Biochemist: The target is a GAF domain-containing protein: MHAQVMAEEIMAAHPELLSITFHGVPPGLDNVYTMFAGSYLDRIGNPDDPDDIDVITKGITIVDPRWHRTKDSVKKFVMMLPLRDAQGENVGLLVIAYKLPSPVAKSEVEFFAVSSALRDQIAKRIASYADLFKPAAQFKAEK

The starting minibinder is: PTREERLRAFAERVVSRMERQSEDPMGLILDMLPLEVPEEEQNLAFRLVVEVRAERRRAARAAAQ

Predicted complex (target, then binder):
């Protein structure tokens, strides 16, 4: 799928990322909110959590600085953003997680800004939601 | 066979193939979903694929202990 190739390219181009995942209802299904692409191959197809569905259906952004979680042994910063297409329409959920410690310390506001910019760059490559599910075409034409 | 039995047999086939060809799991699931059945049955088939995968992972983990 085009979305899976895109996720792999983003991870290769952004070594600061711990993960990137794409979520929504696959074309032809109904109310099946799922991770349909991303860097966690073993989780693709898993049902989304209520917070994931809120981003998709309400178009909100969730900032999850997991360094505040008292039970987590692995520190990371998580952004849950509306996935957008090239027309700026919300089409799903994009989840971006950052490795910590980072080489450069960032505030929550700075993480929000860089994540929004990456989401907007990704949006330019999405002609439509359905396009994300097309068979992987020759990606060299995307350079 | 009942609908449940057919859907489970389908899900078993999909998960077996995913275990051999895992670089694009969603593409594989969507390619194998039956298009000629109602949307409700496609939804059930999809969810059952995910459940069968989870069951096999739990069984594999238990066997490794």

All structures and outcomes here are computational predictions, with binding judged by a model's score rather than measured.

The first swap is M26R. What does the methionine touch, and how does arginine fare?

Structural biologist: M26, in the binder's second helix, rests against target M1, F36 and I44. With arginine the modelled interaction gets much weaker than for the starting design, our reference. No reliable bound arrangement emerges, probably because a charge is costly to bury in this greasy patch.

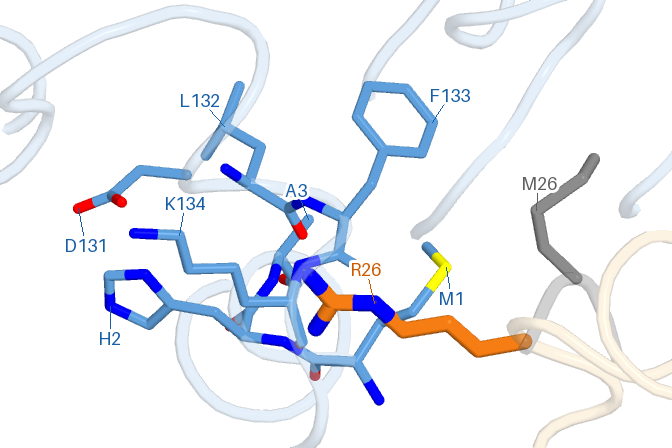
M26R overlaid on the earlier pose near target M1 and F133, with the old side chain gray, the new one orange and target residues blue. Dashes in these pictures mark polar contacts in a single prediction; only those that persist from model to model count as bonds in the text.

Biochemist: What about D24H, in the loop before that helix?

Structural biologist: D24 contacts target M1 and Q4 and hydrogen bonds to the M1 backbone. The swap is expected to hurt. Histidine touches both residues, reaches target I44 and bonds to Q4, but the backbone bond goes, as does binder R53's bond to target N46. The gains apparently don't cover those losses.

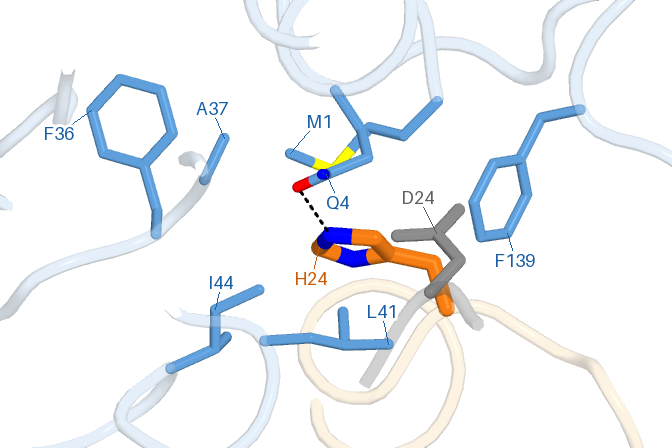
D24H beside target M1, Q4 and I44.

Biochemist: And N43L+F46E, in the third helix?

Structural biologist: N43 lies against target L29, D30 and V32, bonding to the D30 backbone, while F46 covers target L29, V32 and T34. This variant is far inferior by the score and cannot be placed with confidence. Leucine cannot make that side-chain bond, and glutamate brings charge to a largely nonpolar surface, so either could be responsible.

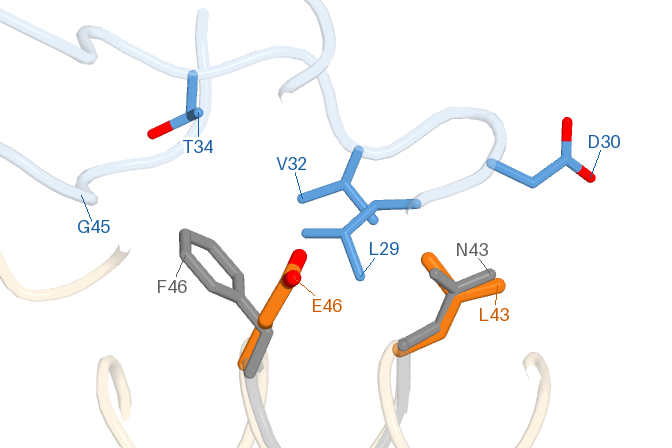
N43L+F46E overlaid on the earlier pose, with target L29, D30, V32 and T34.

Biochemist: How does L30F do?

Structural biologist: Binder L30, in the second helix, nestles against target P26 and F133. Phenylalanine makes the modelled interaction much weaker, leaving no dependable pose. It is still hydrophobic, so the likely trouble is fitting a larger, rigid ring.

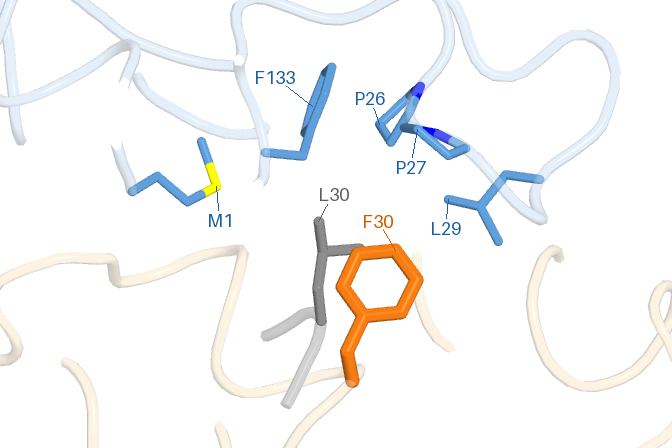
L30F superimposed on the earlier pose near target P26 and F133.

Biochemist: What happens with V50T?

Structural biologist: V50, in the third helix, sits against target G45. Threonine is expected to hurt badly. It hydrogen bonds to target N46, while binder R53 loses its own N46 bond and turns to target L41 and D42. The hydroxyl may compete with R53, though that hardly explains so large a drop.

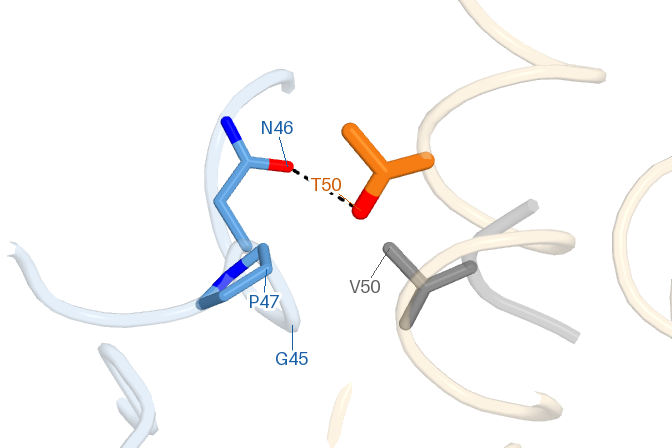
V50T with target G45, N46 and P47.

Biochemist: And Q42A+R53L, on the same helix?

Structural biologist: Binder Q42 only grazes target G28 and L29, whereas R53 bonds to target N46 and the I44 backbone. By the score the pair is far inferior, with no trustworthy pose. I suspect the loss of R53's bonds, but this variant doesn't separate the swaps.

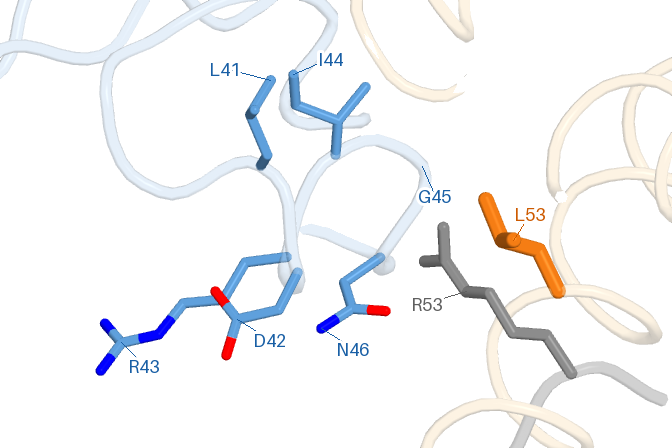
R53L near target D42, I44 and N46.

Biochemist: What does R53V do by itself?

Structural biologist: It replaces the same link to target I44 and N46, and the modelled interaction gets far weaker. The binder finds no convincing placement. Presumably a short, nonpolar side chain can neither reach nor bond to that stretch.

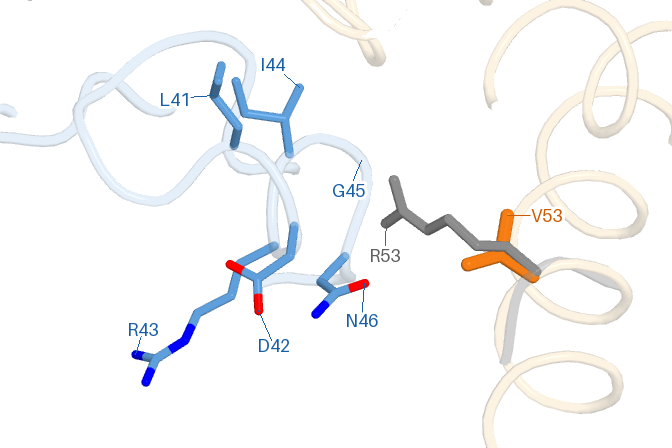
R53V overlaid on the earlier pose beside target I44 and N46.

Biochemist: How about S22P?

Structural biologist: S22, in the binder's loop, just brushes target L41. Proline is expected to help, and this variant becomes the reference. The new residue is equally marginal to the interface, although binder F46 gains contact with target G45. Proline may steady the loop by restricting its backbone; the direct contacts explain little.

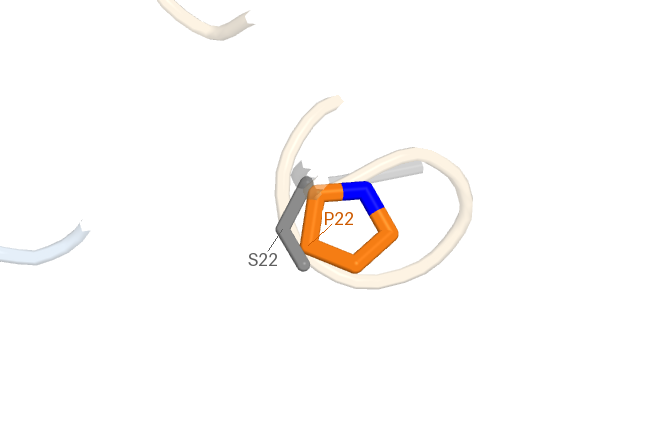
S22P, with no target residue near enough to draw.

Biochemist: What comes of P25H+M26W?

Structural biologist: In the second helix, P25 leans on target L41 and I44, and M26 now touches target M1, P26, F36 and I44. The variant is far inferior by the score, and its pose is unresolved. Larger rings may crowd this patch, but neither swap can be blamed individually.

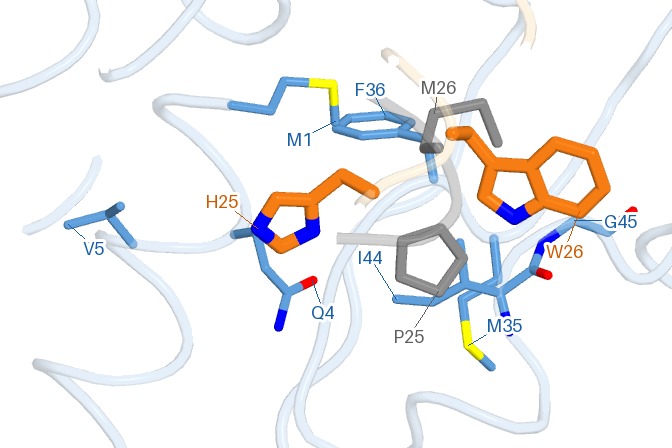
P25H+M26W superimposed on the earlier pose near target M1, F36 and I44.

Biochemist: And V50Q?

Structural biologist: V50 still rests on target G45. With glutamine, the modelled interaction gets much weaker. Q50 bonds to the G45 backbone and touches target P47, but binder M26 loses target P26 and binder F46 loses G45. That lost packing may contribute, without clearly accounting for the result.

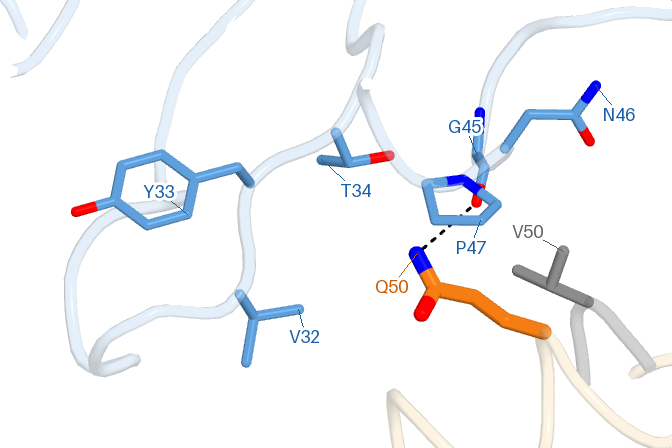
V50Q beside target G45, N46 and P47.

Biochemist: What about N43S+V50Q?

Structural biologist: In the reference, N43 bonds to the target's D30 backbone and touches its V32, while V50 meets target G45. The pair is superior by the score, so both swaps join S22P in the reference. S43 keeps the D30 bond, and Q50 again engages G45 and P47. Binder L33 gains target L29, though binder D24 lets go of target M1.

Since V50Q alone is expected to hurt, serine makes the difference when Q50 is present. Perhaps its smaller size lets the helix settle around the glutamine. We can't say what N43S would do alone.

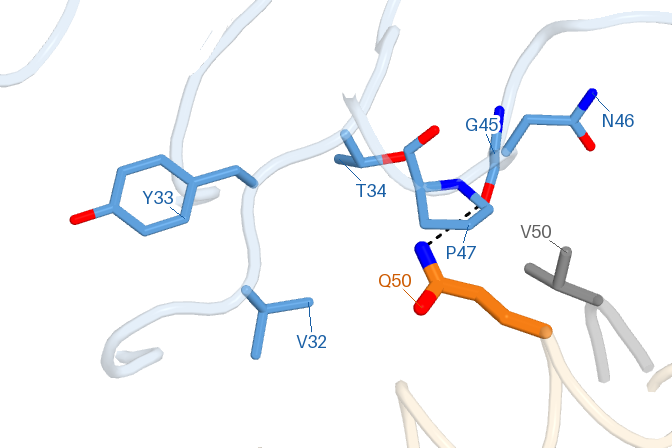
V50Q in the N43S+V50Q variant, with target G45 and P47.

Biochemist: How does F46S fare?

Structural biologist: F46 spans target L29, V32 and T34, and serine is expected to hurt greatly. S46 bonds to the target's G45 backbone, but the binder shifts, and its S43 and Q50 lose their bonds to the target backbone. The phenyl ring probably seats the helix so those bonds can form.

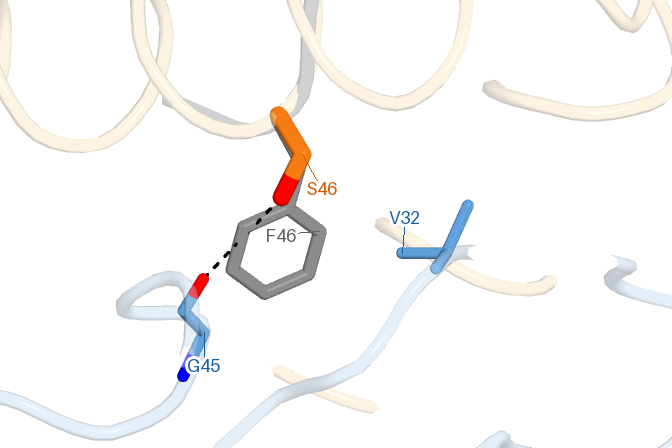
F46S near target V32 and G45, with the old binder overlaid on the new pose.

Biochemist: And S43F+R53A?

Structural biologist: Both old residues bond to target backbone, S43 at D30 and R53 now at D42 and I44. The modelled interaction becomes far weaker. F43 touches target V32, while A53 has no lasting contact. Losing polar anchors at both places is a plausible cause, with each swap's share unknown.

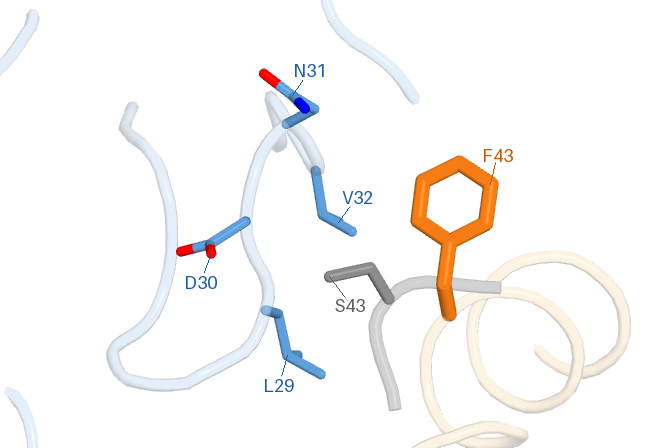
S43F beside target L29, D30 and V32.

Biochemist: What does E23R do?

Structural biologist: E23, in the binder's loop, scarcely reaches target L41. With arginine the modelled interaction gets stronger, and the swap enters the reference. R23 forms a salt bridge with target E8, lies against target F139 and E142, and makes a backbone hydrogen bond with E142. A long, positive side chain seems to suit this acidic patch, which glutamate would tend to avoid. Binder D24 also regains its bond to target M1.

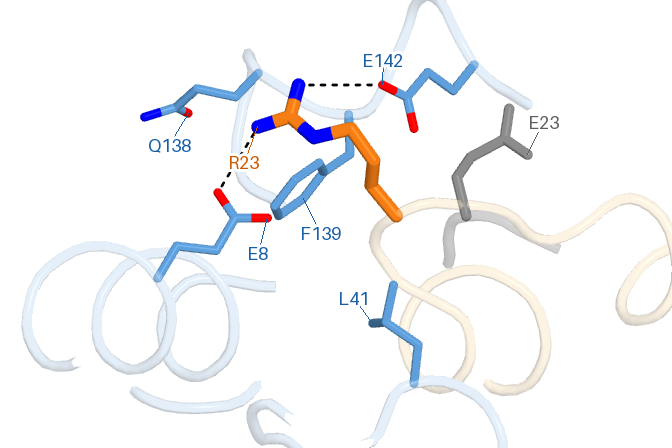
E23R with target E8, F139 and E142.

Biochemist: How about F46H?

Structural biologist: The phenylalanine still covers target L29, V32 and T34. Histidine is inferior by the score. It keeps L29 and V32 and bonds to the target's G45 backbone, but loses T34, and the backbone bonds made by binder S43 and Q50 disappear. The setback is smaller than with serine, suggesting that a polar ring does part of phenylalanine's job.

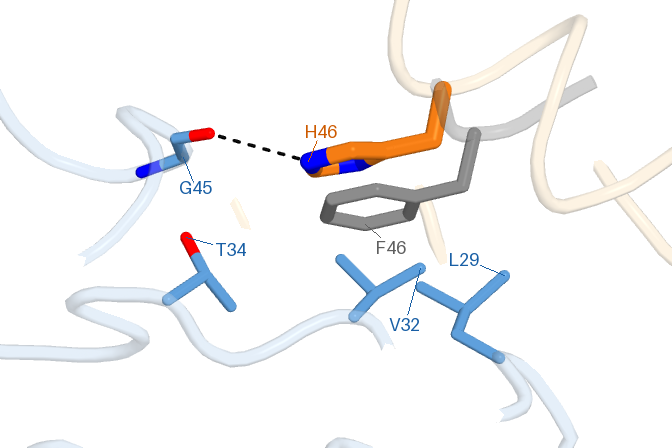
F46H among target L29, V32, T34 and G45.

Biochemist: And D31Q?

Structural biologist: Binder D31, in the second helix, forms a salt bridge with target K143. The swap leaves the modelled interaction essentially unchanged, so the reference keeps D31. Glutamine makes no persistent target contact, while binder L33 picks up target L29. The bridge may be worth little, as is common when water competes for the charges.

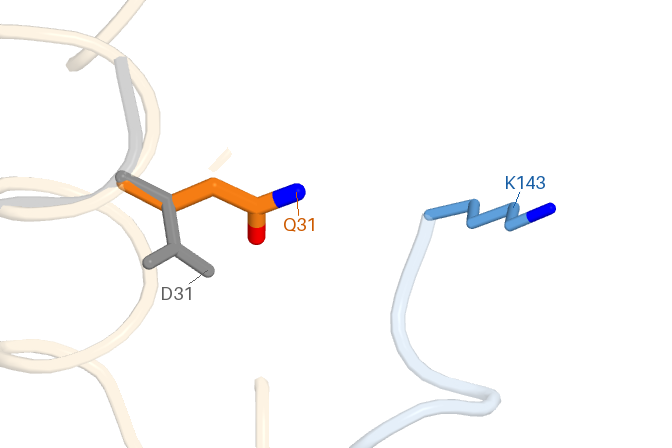
D31Q near target K143.

Biochemist: What happens with P25R?

Structural biologist: P25 sits against target L41 and I44. Arginine is expected to hurt considerably. It only skims target L41 and D42, and neighboring binder D24 loses its packing against target M1 and Q4. Proline likely provides both a compact nonpolar surface and a backbone shape that positions the loop.

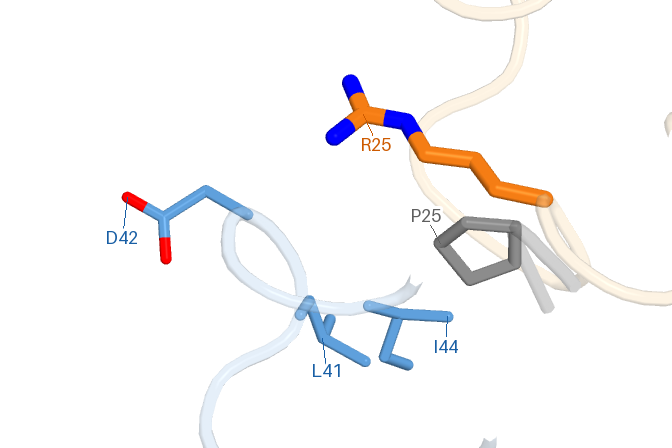
P25R beside target L41, D42 and I44.

Biochemist: And R53K?

Structural biologist: Here R53 bonds to target N46 and the I44 backbone. Lysine comes out about level by the score, and the reference retains arginine. K53 keeps the N46 bond and uses the target's D42 backbone instead. Set beside valine, this suggests the position needs a long, positive hydrogen bond donor, and either residue will serve.

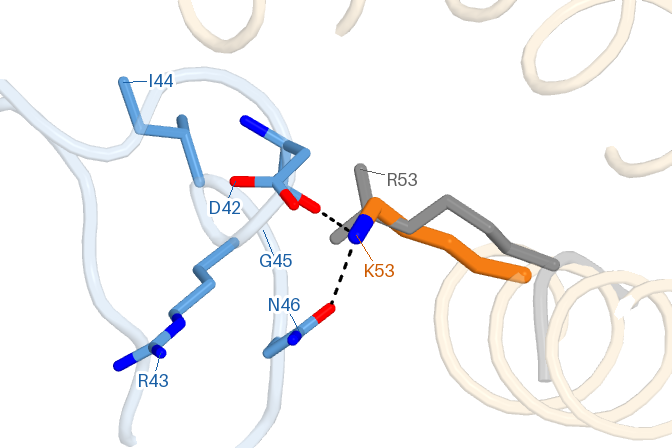
R53K with target D42, I44 and N46.

Biochemist: Which design is best overall?

Structural biologist: The one carrying S22P+E23R+N43S+V50Q. Its modelled interaction is much stronger than the starting design's, and its interface is confidently predicted. Its sequence is: PTREERLRAFAERVVSRMERQPRDPMGLILDMLPLEVPEEEQSLAFRLVQEVRAERRRAARAAAQ

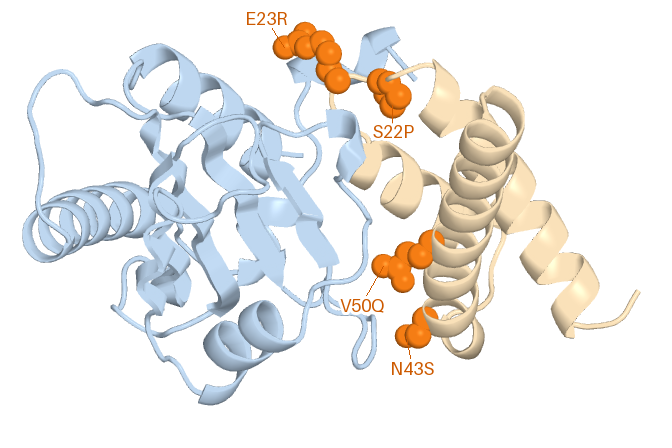
The whole final complex, with the target pale blue, the binder pale orange and side chains that differ from the start as orange spheres.

Biochemist: So what does this target want from a binder?

Structural biologist: The predictions favor a closely fitted nonpolar center: binder P25 against target L41 and I44, M26 against target M1, F36 and I44, L30 against target P26 and F133, and F46 across target L29, V32 and T34.

Around it, they favor polar side chains that reach the target's backbone: aspartate at binder position 24 for target M1, arginine or lysine at 53 for the target's D42 to N46 stretch, and serine at 43 together with glutamine at 50 for target D30 and G45. In the binder's loop they prefer proline at 22, and arginine at 23 facing target E8 and E142. The salt bridge from binder D31 appears dispensable.

They argue against adding charge or bulk to the nonpolar center, making binder position 46 small or polar, and putting a short nonpolar residue at 53. A new hydrogen bond is not enough to justify a swap: D24H, V50T, F46S, F46H and V50Q alone each make one, yet all are expected to hurt.